Q: What is the target?

A: A bacterial flavodoxin, a small electron-transfer protein.

Q: Here is its sequence: MKKIGLFYGSTTGNTETAATAIAAALGIGNVTLHDIAETPPETLSSYDNIILGTSTWGFGELQDDWQNALSEIENLDFTGKTVAFFGLGNQYSYSDVFQDAMGILYETVHKKGADIVGAWPTAGYEFDESRAVVNDNFIGLALDNDNQPDRTPQRIEQWAGQLKNLFQ

And here is the starting minibinder: RDQQPPGGKMPEKIYSIDEIIAMTAKRRARVRQFVPDPELAAEQFEDLIISAKFQARALLATTDDEESRRIARALIAQ

Structure prediction before any mutation:
């Protein structure tokens, strides 16, 4: 398996904690972690395997550091790259925008040629609307540490196991 | 907690005052229905107030409609 670049945007540290757990589940030697706040977006071009992690804010907004990087990311070509996503959200308090930030990142890189892997079932969640749902699945791993923290370790382990078969 | 907006930032989408009120009420109803722990529910209600105020400040900065501005100011003052 080629090296994975995991890029995360984290304001309160919860997304960083999830990123670290995902990297551990994939094998620490297989993953390089990048905080997008401290990483030039062109660094994404150095990887054939990419994971993007974000939380959803307010009324469905992208996390600040991702928002700041977005225009540069939109100038990149993702053709030939395999990309997976994870998101943190609250399915009850923000049921109408659940994981919307993950959906924004998906739309951005998908239109730039990325091969998307790591779709995740919507079963087991209770929400009204999500920008991250395509063809009845989340386009990436949906995590809810506010309401379902006890499920996060199992979700990460299962999702990481799937990615090992899907990355280059 | 990752769902709370940072102070001073403009959101991607500006909602009308009616949308802010309706979305917040629907979200409060979801927390009431599905979050049984009263302390956890209270934390989530506080987060919803912060999110509604963030949107109301953005609306106040961008609209000339005086009724919307009056209601946004009242919401922010909560």
């Amino acid at each position: 398996m080629k090296k994975i670049g995991l890029f995360y945007g984290s304001t309160t540290g919860n997304t960083e904690t999830a990123a670290t757990a995902i990297a551990a589940a994939l094998g620490i030697g297989n993953v390089t972690l990048h905080d997008i706040a401290e990483t030039p977006p062109e660094t994404l071009s150095s990887y054939d395997n990419i994971i993007l992690g974000t939380s959803t804010w307010g009324f469905g907004e992208l996390q600040d550091d991702w928002q700041n990087a977005l225009s540069e990311i939109e100038n990149l070509d993702f053709t030939g790259k395999t990309v997976a996503f994870f998101g943190l959200g609250n399915q009850y308090s923000y049921s109408d925008v659940f994981q919307d930030a993950m959906g924004i990142l998906y739309e951005t890189v998908h239109k730039k040629g990325a091969d998307i892997v790591g779709a995740w079932p919507t079963a087991g969640y209770e929400f009204d609307e999500s920008r991250a749902v395509v063809n009845d699945n989340f386009i990436g791993l949906a995590l809810d540490n506010d309401n379902q923290p006890d499920r996060t370790p199992q979700r990460i382990e299962q999702w990481a196991g799937q990615l090992k078969n899907l990355f280059q | 907690r990752d769902q709370q907006p940072p102070g001073g930032k403009m959101p991607e989408k500006i909602y009308s005052i009616d949308e802010i009120i309706a979305m917040t009420a629907k979200r409060r109803a979801r927390v009431r229905q599905f979050v049984p722990d009263p302390e956890l529910a209270a934390e989530q209600f506080e987060d919803l107030i912060i999110s509604a105020k963030f949107q109301a400040r953005a609306l106040l900065a961008t609209t000339d409609d005086e009724e919307s501005r009056r209601i946004a100011r009242a919401l922010i003052a909560q």

Where do they meet?

A: Mostly at target loops, around the aromatic Trp57, Phe59, Tyr92 and Tyr94 and the acidic Glu61, Asp96, Glu126 and Asp128. All structures and binding effects here are model predictions, not experimental findings. Each variant is compared with the reference, the best design so far.

Q: What happens with Arg30 to Tyr in the binder's first helix and Gln44 to Ala in its second?

A: The pair is predicted to weaken binding, and no reliable complex emerges. Arg30 forms salt bridges with target Glu126 and Asp128, while Gln44 hydrogen-bonds to target Asn90, Ser93 and Asn147. Neither replacement can reproduce those interactions, but their effects cannot be separated.

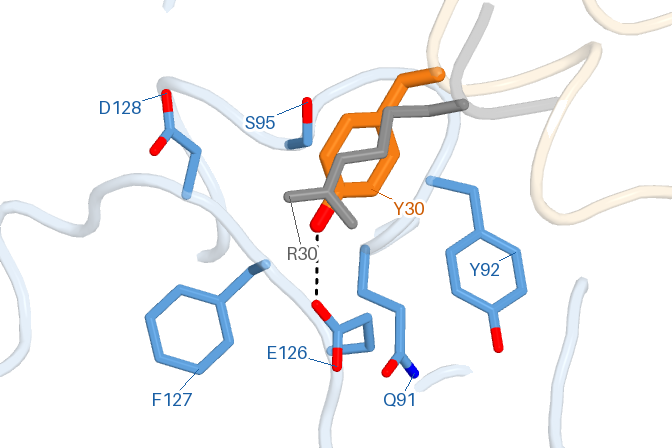
Arg30 to Tyr near target Tyr92, Glu126 and Asp128, with the old side chain gray, the new one orange and target residues blue. The close-ups each come from a single predicted structure, whose polar contacts are dashed; the description keeps to bonds found in a majority of the models.

Q: What about Phe34 to Lys, in the first helix?

A: This is predicted to strengthen binding, and it becomes the reference. Like phenylalanine, lysine lies against target Tyr92 and Glu126, but it also takes over the Glu126 salt bridge from binder Arg30. A hydrocarbon stem with a positive tip seems well suited to a ring beside an acid.

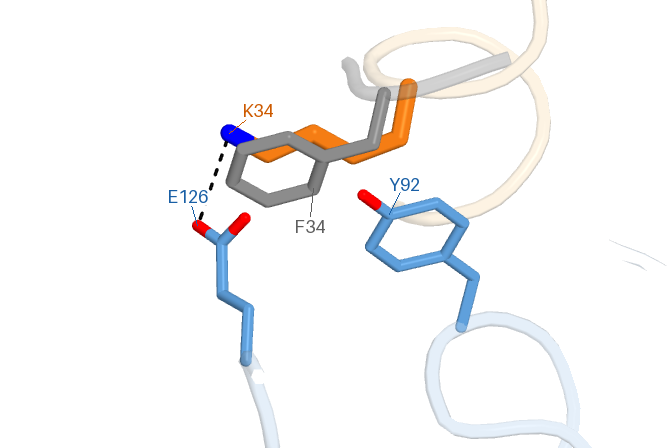
Phe34 to Lys beside target Tyr92 and Glu126.

Q: And Pro6 to Ala, in the N-terminal loop?

A: Binding is predicted to weaken. Proline rests against target Trp57, which alanine only grazes, and binder Arg1 and Asp2 lose hydrogen bonds to target Thr12. The rigid ring may help position the loop.

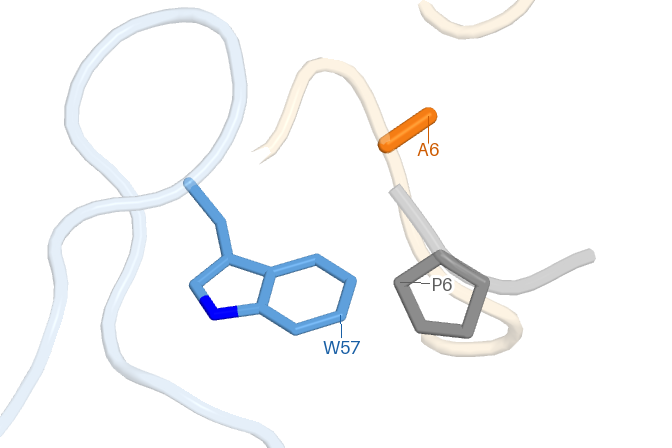
Pro6 to Ala near target Trp57, with the old binder overlaid on the new pose.

Q: Suppose that loop takes Pro6 to Glu and Lys9 to Glu?

A: Together they are predicted to weaken binding. Glu6 makes little contact with target Trp57, and Glu9 lacks the lysine's hydrogen bond to target Asn68. Both acids lie near target Asp64, so repulsion may add to the loss of proline.

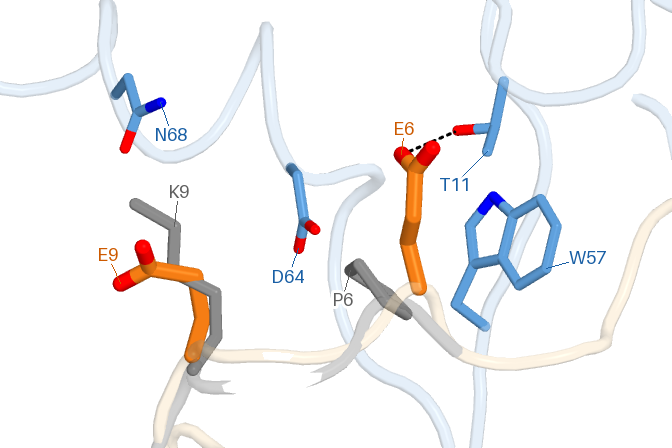
Pro6 to Glu and Lys9 to Glu near target Trp57, Asp64 and Asn68.

Q: How does Gln55 to Tyr fare, in the second helix?

A: It is predicted to strengthen binding and is carried forward. Tyrosine preserves the glutamine's contact with target Phe59 and hydrogen bond to Glu61, while also reaching Gly58 and hydrogen-bonding to the Phe59 backbone. A ring with a hydroxyl appears to serve both the nonpolar and polar parts of this patch.

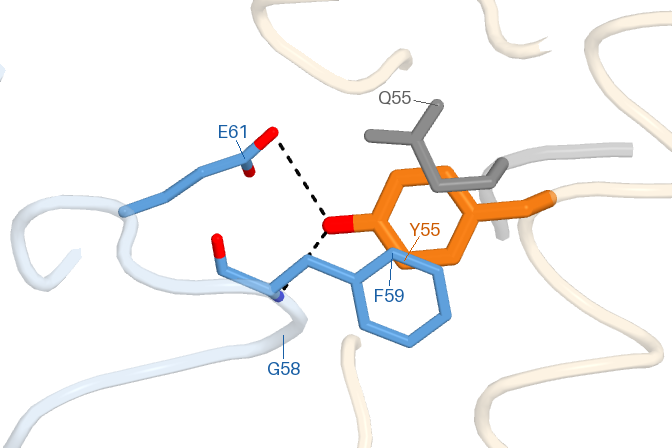
Gln55 to Tyr beside target Gly58, Phe59 and Glu61.

Q: What of Glu12 to Ser and Tyr15 to Ile in the loop, with Met23 to Arg in the first helix?

A: The combination is predicted to weaken binding greatly, leaving no dependable pose. In the reference, Glu12 contacts target Glu61 and Gln67, while Tyr15 and Met23 both touch target Phe59. Disturbing that ring's surroundings is a possible cause, though no substitution is isolated here.

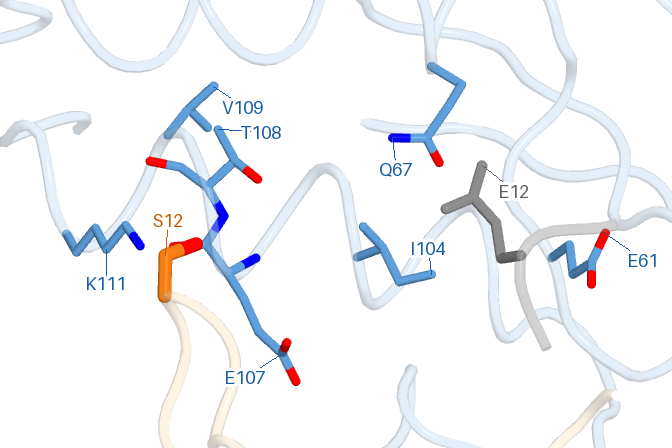
Glu12 to Ser near target Glu61 and Gln67, with the variant overlaid on the earlier pose.

Q: And Arg30 to Lys, with the reversions Lys34 to Phe and Tyr55 to Gln?

A: This variant is predicted to weaken binding. Lys30 pairs with target Glu126 as well as Asp128, but position 34 loses its salt bridge and position 55 its hydrogen bond to the target Phe59 backbone. Undoing earlier gains could explain the result, so Lys30 itself cannot be judged.

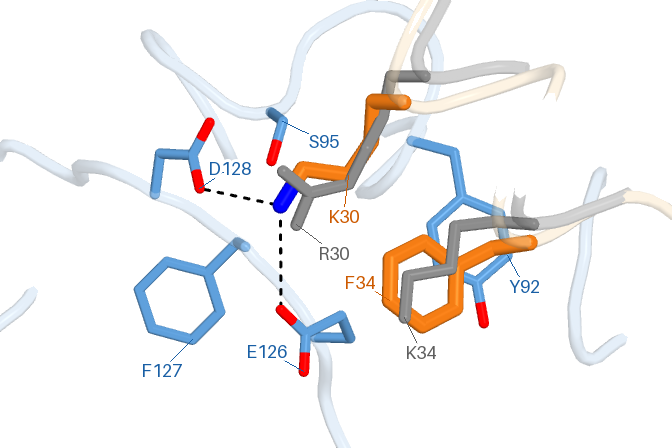
Arg30 to Lys and Lys34 to Phe near target Tyr92, Glu126 and Asp128.

Q: What does Tyr15 to Ile do alone?

A: It is predicted to weaken binding. Both side chains touch target Phe59, although the smaller isoleucine may cover it less well. Binder Asp2 also loses hydrogen bonds to the target backbone, so the cause is unclear.

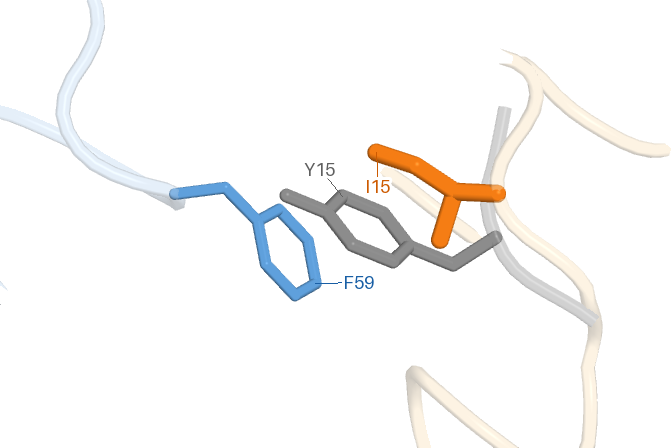
Tyr15 to Ile beside target Phe59.

Q: And Tyr15 to Ile with Met23 to Arg?

A: Binding is predicted to weaken sharply, with no trustworthy placement of the binder. Since Ile15 alone retains a pose, Arg23 accounts for the further loss in this setting, perhaps by putting a charge where methionine offers target Phe59 a nonpolar surface.

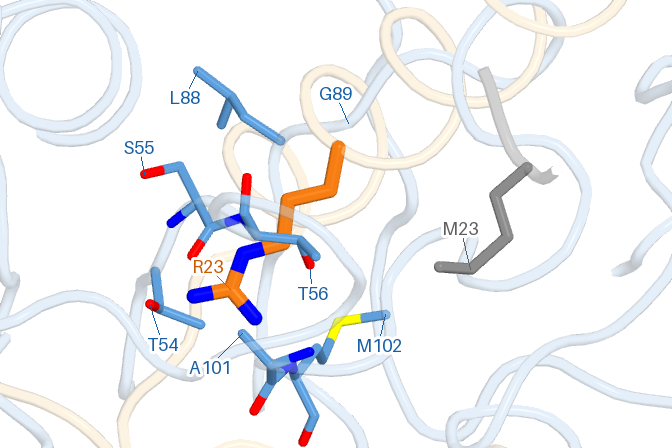
Met23 to Arg, with the variant overlaid on the earlier pose and target Thr54, Ser55, Thr56 and Leu88 drawn.

Q: What about Arg27 to Met and Tyr55 to Phe, one in each helix?

A: These are predicted to weaken binding severely, and the pose becomes uncertain. Arg27 lies against target Phe59, Ser93 and Tyr94 and forms a salt bridge with Asp96. Methionine removes that charge, while Phe55 lacks the hydroxyl for bonding to target Phe59 and Glu61. Either loss could matter.

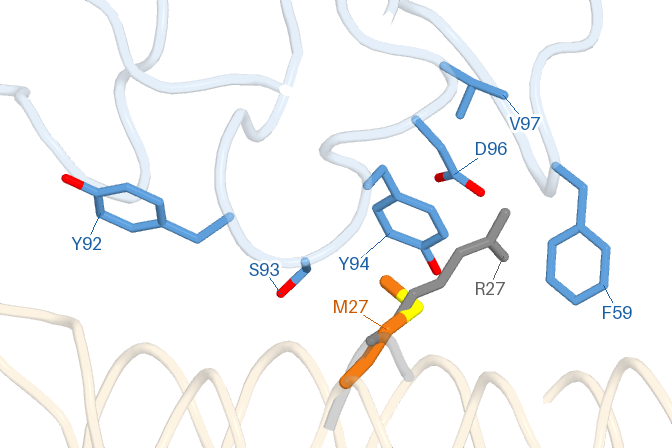
Arg27 to Met near target Phe59, Tyr94 and Asp96, with the variant overlaid on the earlier pose.

Q: Suppose Tyr15 to Ile and Met23 to Arg are joined by Gln44 to Met?

A: The trio is predicted to strengthen binding, and all three enter the reference. Arg23 touches target Phe59 and forms a salt bridge with Asp96, while Ile15 only brushes Phe59. Met44 gives up the glutamine's hydrogen bonds to target Asn90, Ser93 and Asn147 for glancing contact. Yet it alone distinguishes this variant from the unfavorable Ile15 and Arg23 pair, so it makes the difference here, for reasons its contacts do not reveal. Arginine's effect at position 23 evidently depends on context.

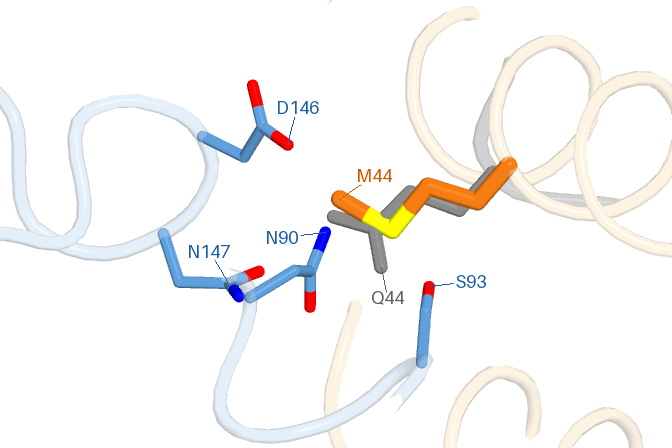
Gln44 to Met near target Asn90, Ser93, Asp146 and Asn147.

Q: How about Lys9 to Ile, in the loop?

A: Predicted binding is essentially unchanged, so the reference stays. Lysine touches target Asp64 and isoleucine has no lasting partner, suggesting that this contact contributes little.

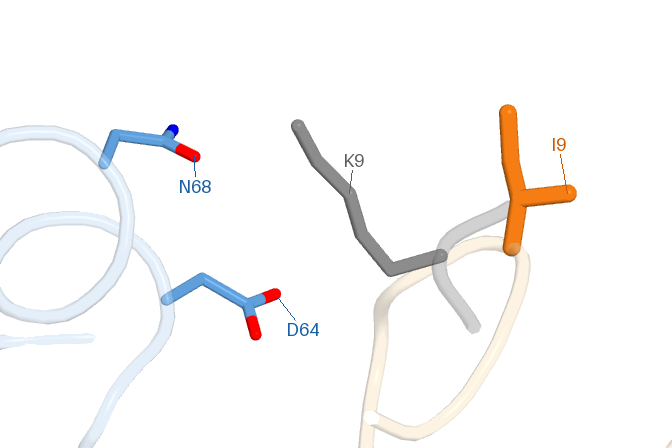
Lys9 to Ile near target Asp64 and Asn68.

Q: And Glu12 to Ser by itself?

A: Serine is predicted to strengthen binding and is kept. It loses contact with target Gln67, but retains the backbone hydrogen bond to target Glu61 and adds a side-chain one. A small hydroxyl probably suits that acid better than another negative charge does.

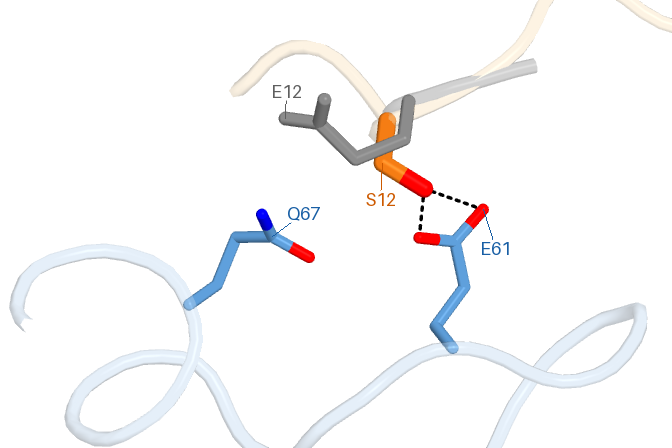
Glu12 to Ser beside target Glu61 and Gln67.

Q: What happens with Val31 to Gly, in the first helix?

A: It is predicted to weaken binding greatly, and no convincing complex forms. Valine sits against target Ser93. Glycine removes that contact and may also loosen the helix carrying binder Arg27, Arg30 and Lys34.

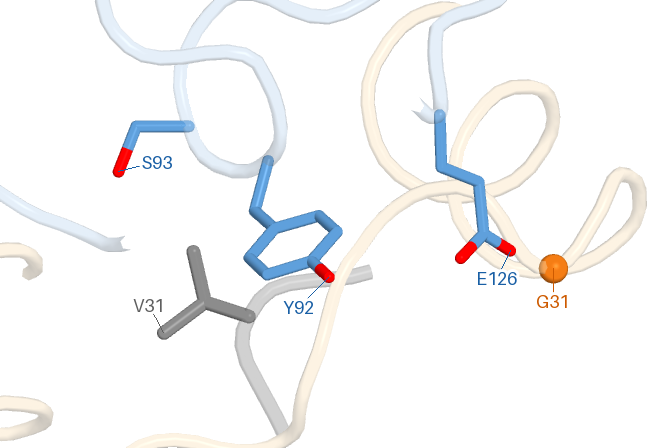
Val31 to Gly near target Tyr92, Ser93 and Glu126, with the variant overlaid on the earlier pose.

Q: And Asp2 to Tyr near the N-terminus, with Arg23 to Val?

A: This pair is predicted to strengthen binding, giving a new reference. Tyr2 lacks the aspartate's hydrogen bonds to target Thr12 and Thr15 and just skims Thr12 and Trp57. Val23 still touches target Phe59 but has no salt bridge to Asp96. Binder Lys13 and Met44 gain contact with target Glu61 and Ser93, respectively. The contacts do not clearly explain the improvement, and neither substitution can take sole credit.

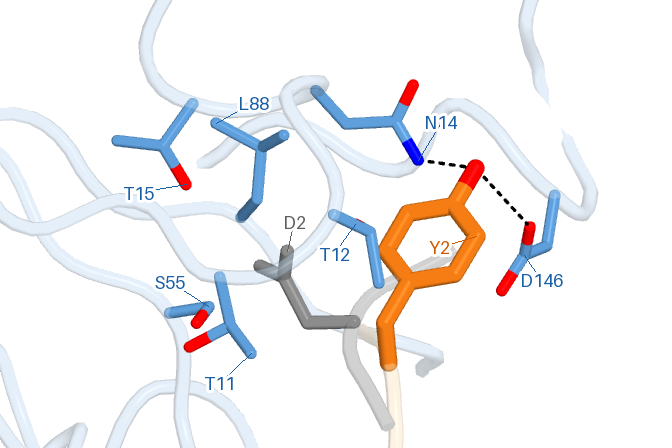
Asp2 to Tyr near target Thr12, Asn14, Thr15 and Ser55.

Q: What of Arg27 to Gln and Arg30 to Pro, with Asp47 to Gln in the second helix?

A: Binding is predicted to weaken drastically, with no settled pose. The charges that pair with target Asp96 and Asp128 disappear, and proline may distort the helix. Replacing Asp47 could also disturb its hydrogen bond to target Tyr94. The individual costs are unknown.

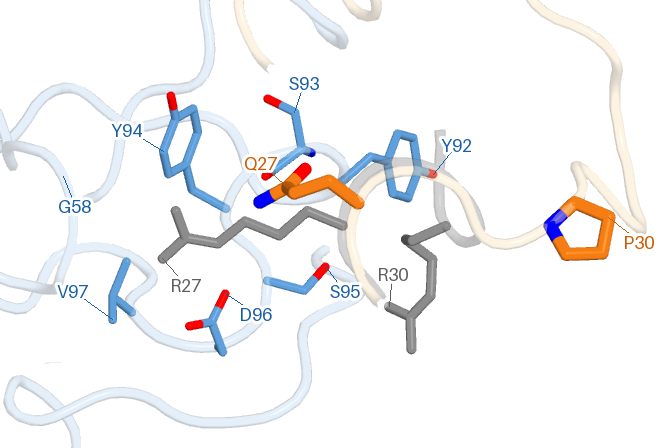
Arg27 to Gln and Arg30 to Pro near target Tyr92, Tyr94 and Asp96, with the variant overlaid on the earlier pose.

Q: How does Pro11 to Lys fare, in the loop?

A: It is predicted to weaken binding. Proline hardly meets target Glu61, whereas lysine reaches target Gln67. However, binder Gln3 loses contact with target Trp57 and Tyr94, and binder Lys13 no longer rests against Glu61. Proline's value may lie in shaping the loop.

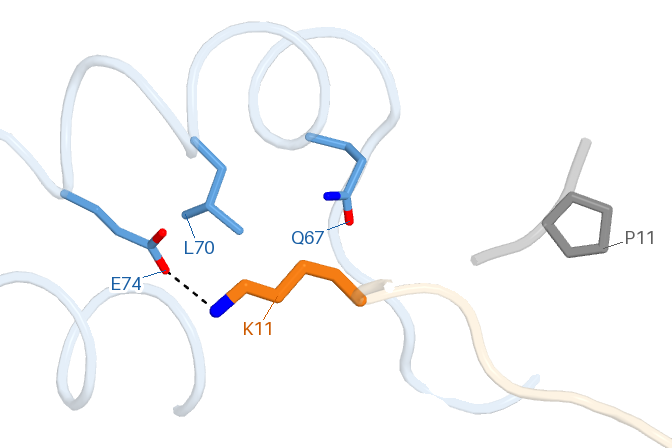
Pro11 to Lys near target Gln67, Leu70 and Glu74, with the old binder overlaid on the new pose.

Q: And Ile15 to Phe, with Leu40 to Val and Leu48 to Asp in the second helix?

A: These are predicted to weaken binding greatly. Phe15 maintains contact with target Phe59, and Val40 loses only a faint touch on target Asp146. Asp48 loses the leucine's contact with target Tyr94, and binder Lys13 parts from Phe59. Putting an acid in place of a hydrophobic partner for Tyr94 is a plausible cause, though it is not isolated.

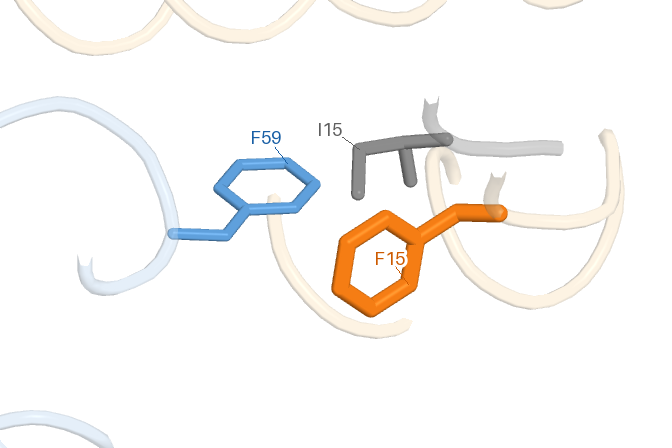
Ile15 to Phe beside target Phe59.

Q: Which design is best overall?

A: The one carrying Tyr2, Ser12, Ile15, Val23, Lys34, Met44 and Tyr55. It is predicted to bind far more strongly than the start, with a confidently modelled interface.

Its sequence is: RYQQPPGGKMPSKIISIDEIIAVTAKRRARVRQKVPDPELAAEMFEDLIISAKFYARALLATTDDEESRRIARALIAQ

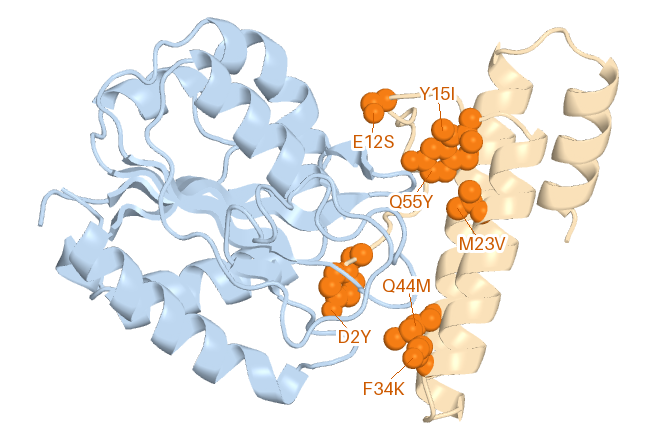
The final complex, with the target pale blue, the binder pale orange and side chains that differ from the start as orange spheres.

Q: What does this target want from a binder?

A: The predictions favor positive side chains at binder positions 27, 30 and 34, facing target Asp96, Asp128 and Glu126, with Val31 against target Ser93. Around target Phe59 and Glu61, they favor hydroxyl-bearing Ser12 and Tyr55, with Lys13 hydrogen-bonding to both residues. Ile15 and Val23 provide nonpolar cover for Phe59, though those choices depend on context, as does Met44. Binder Asp47 and Leu48 give target Tyr94 a hydrogen bond and a hydrophobic neighbor.

The predictions argue against replacing Pro6 or Pro11, or putting glycine at position 31. Less certainly, because the substitutions come in groups, they disfavor removing the charges at 27 and 30, placing proline in the first helix, or introducing an acid at 48.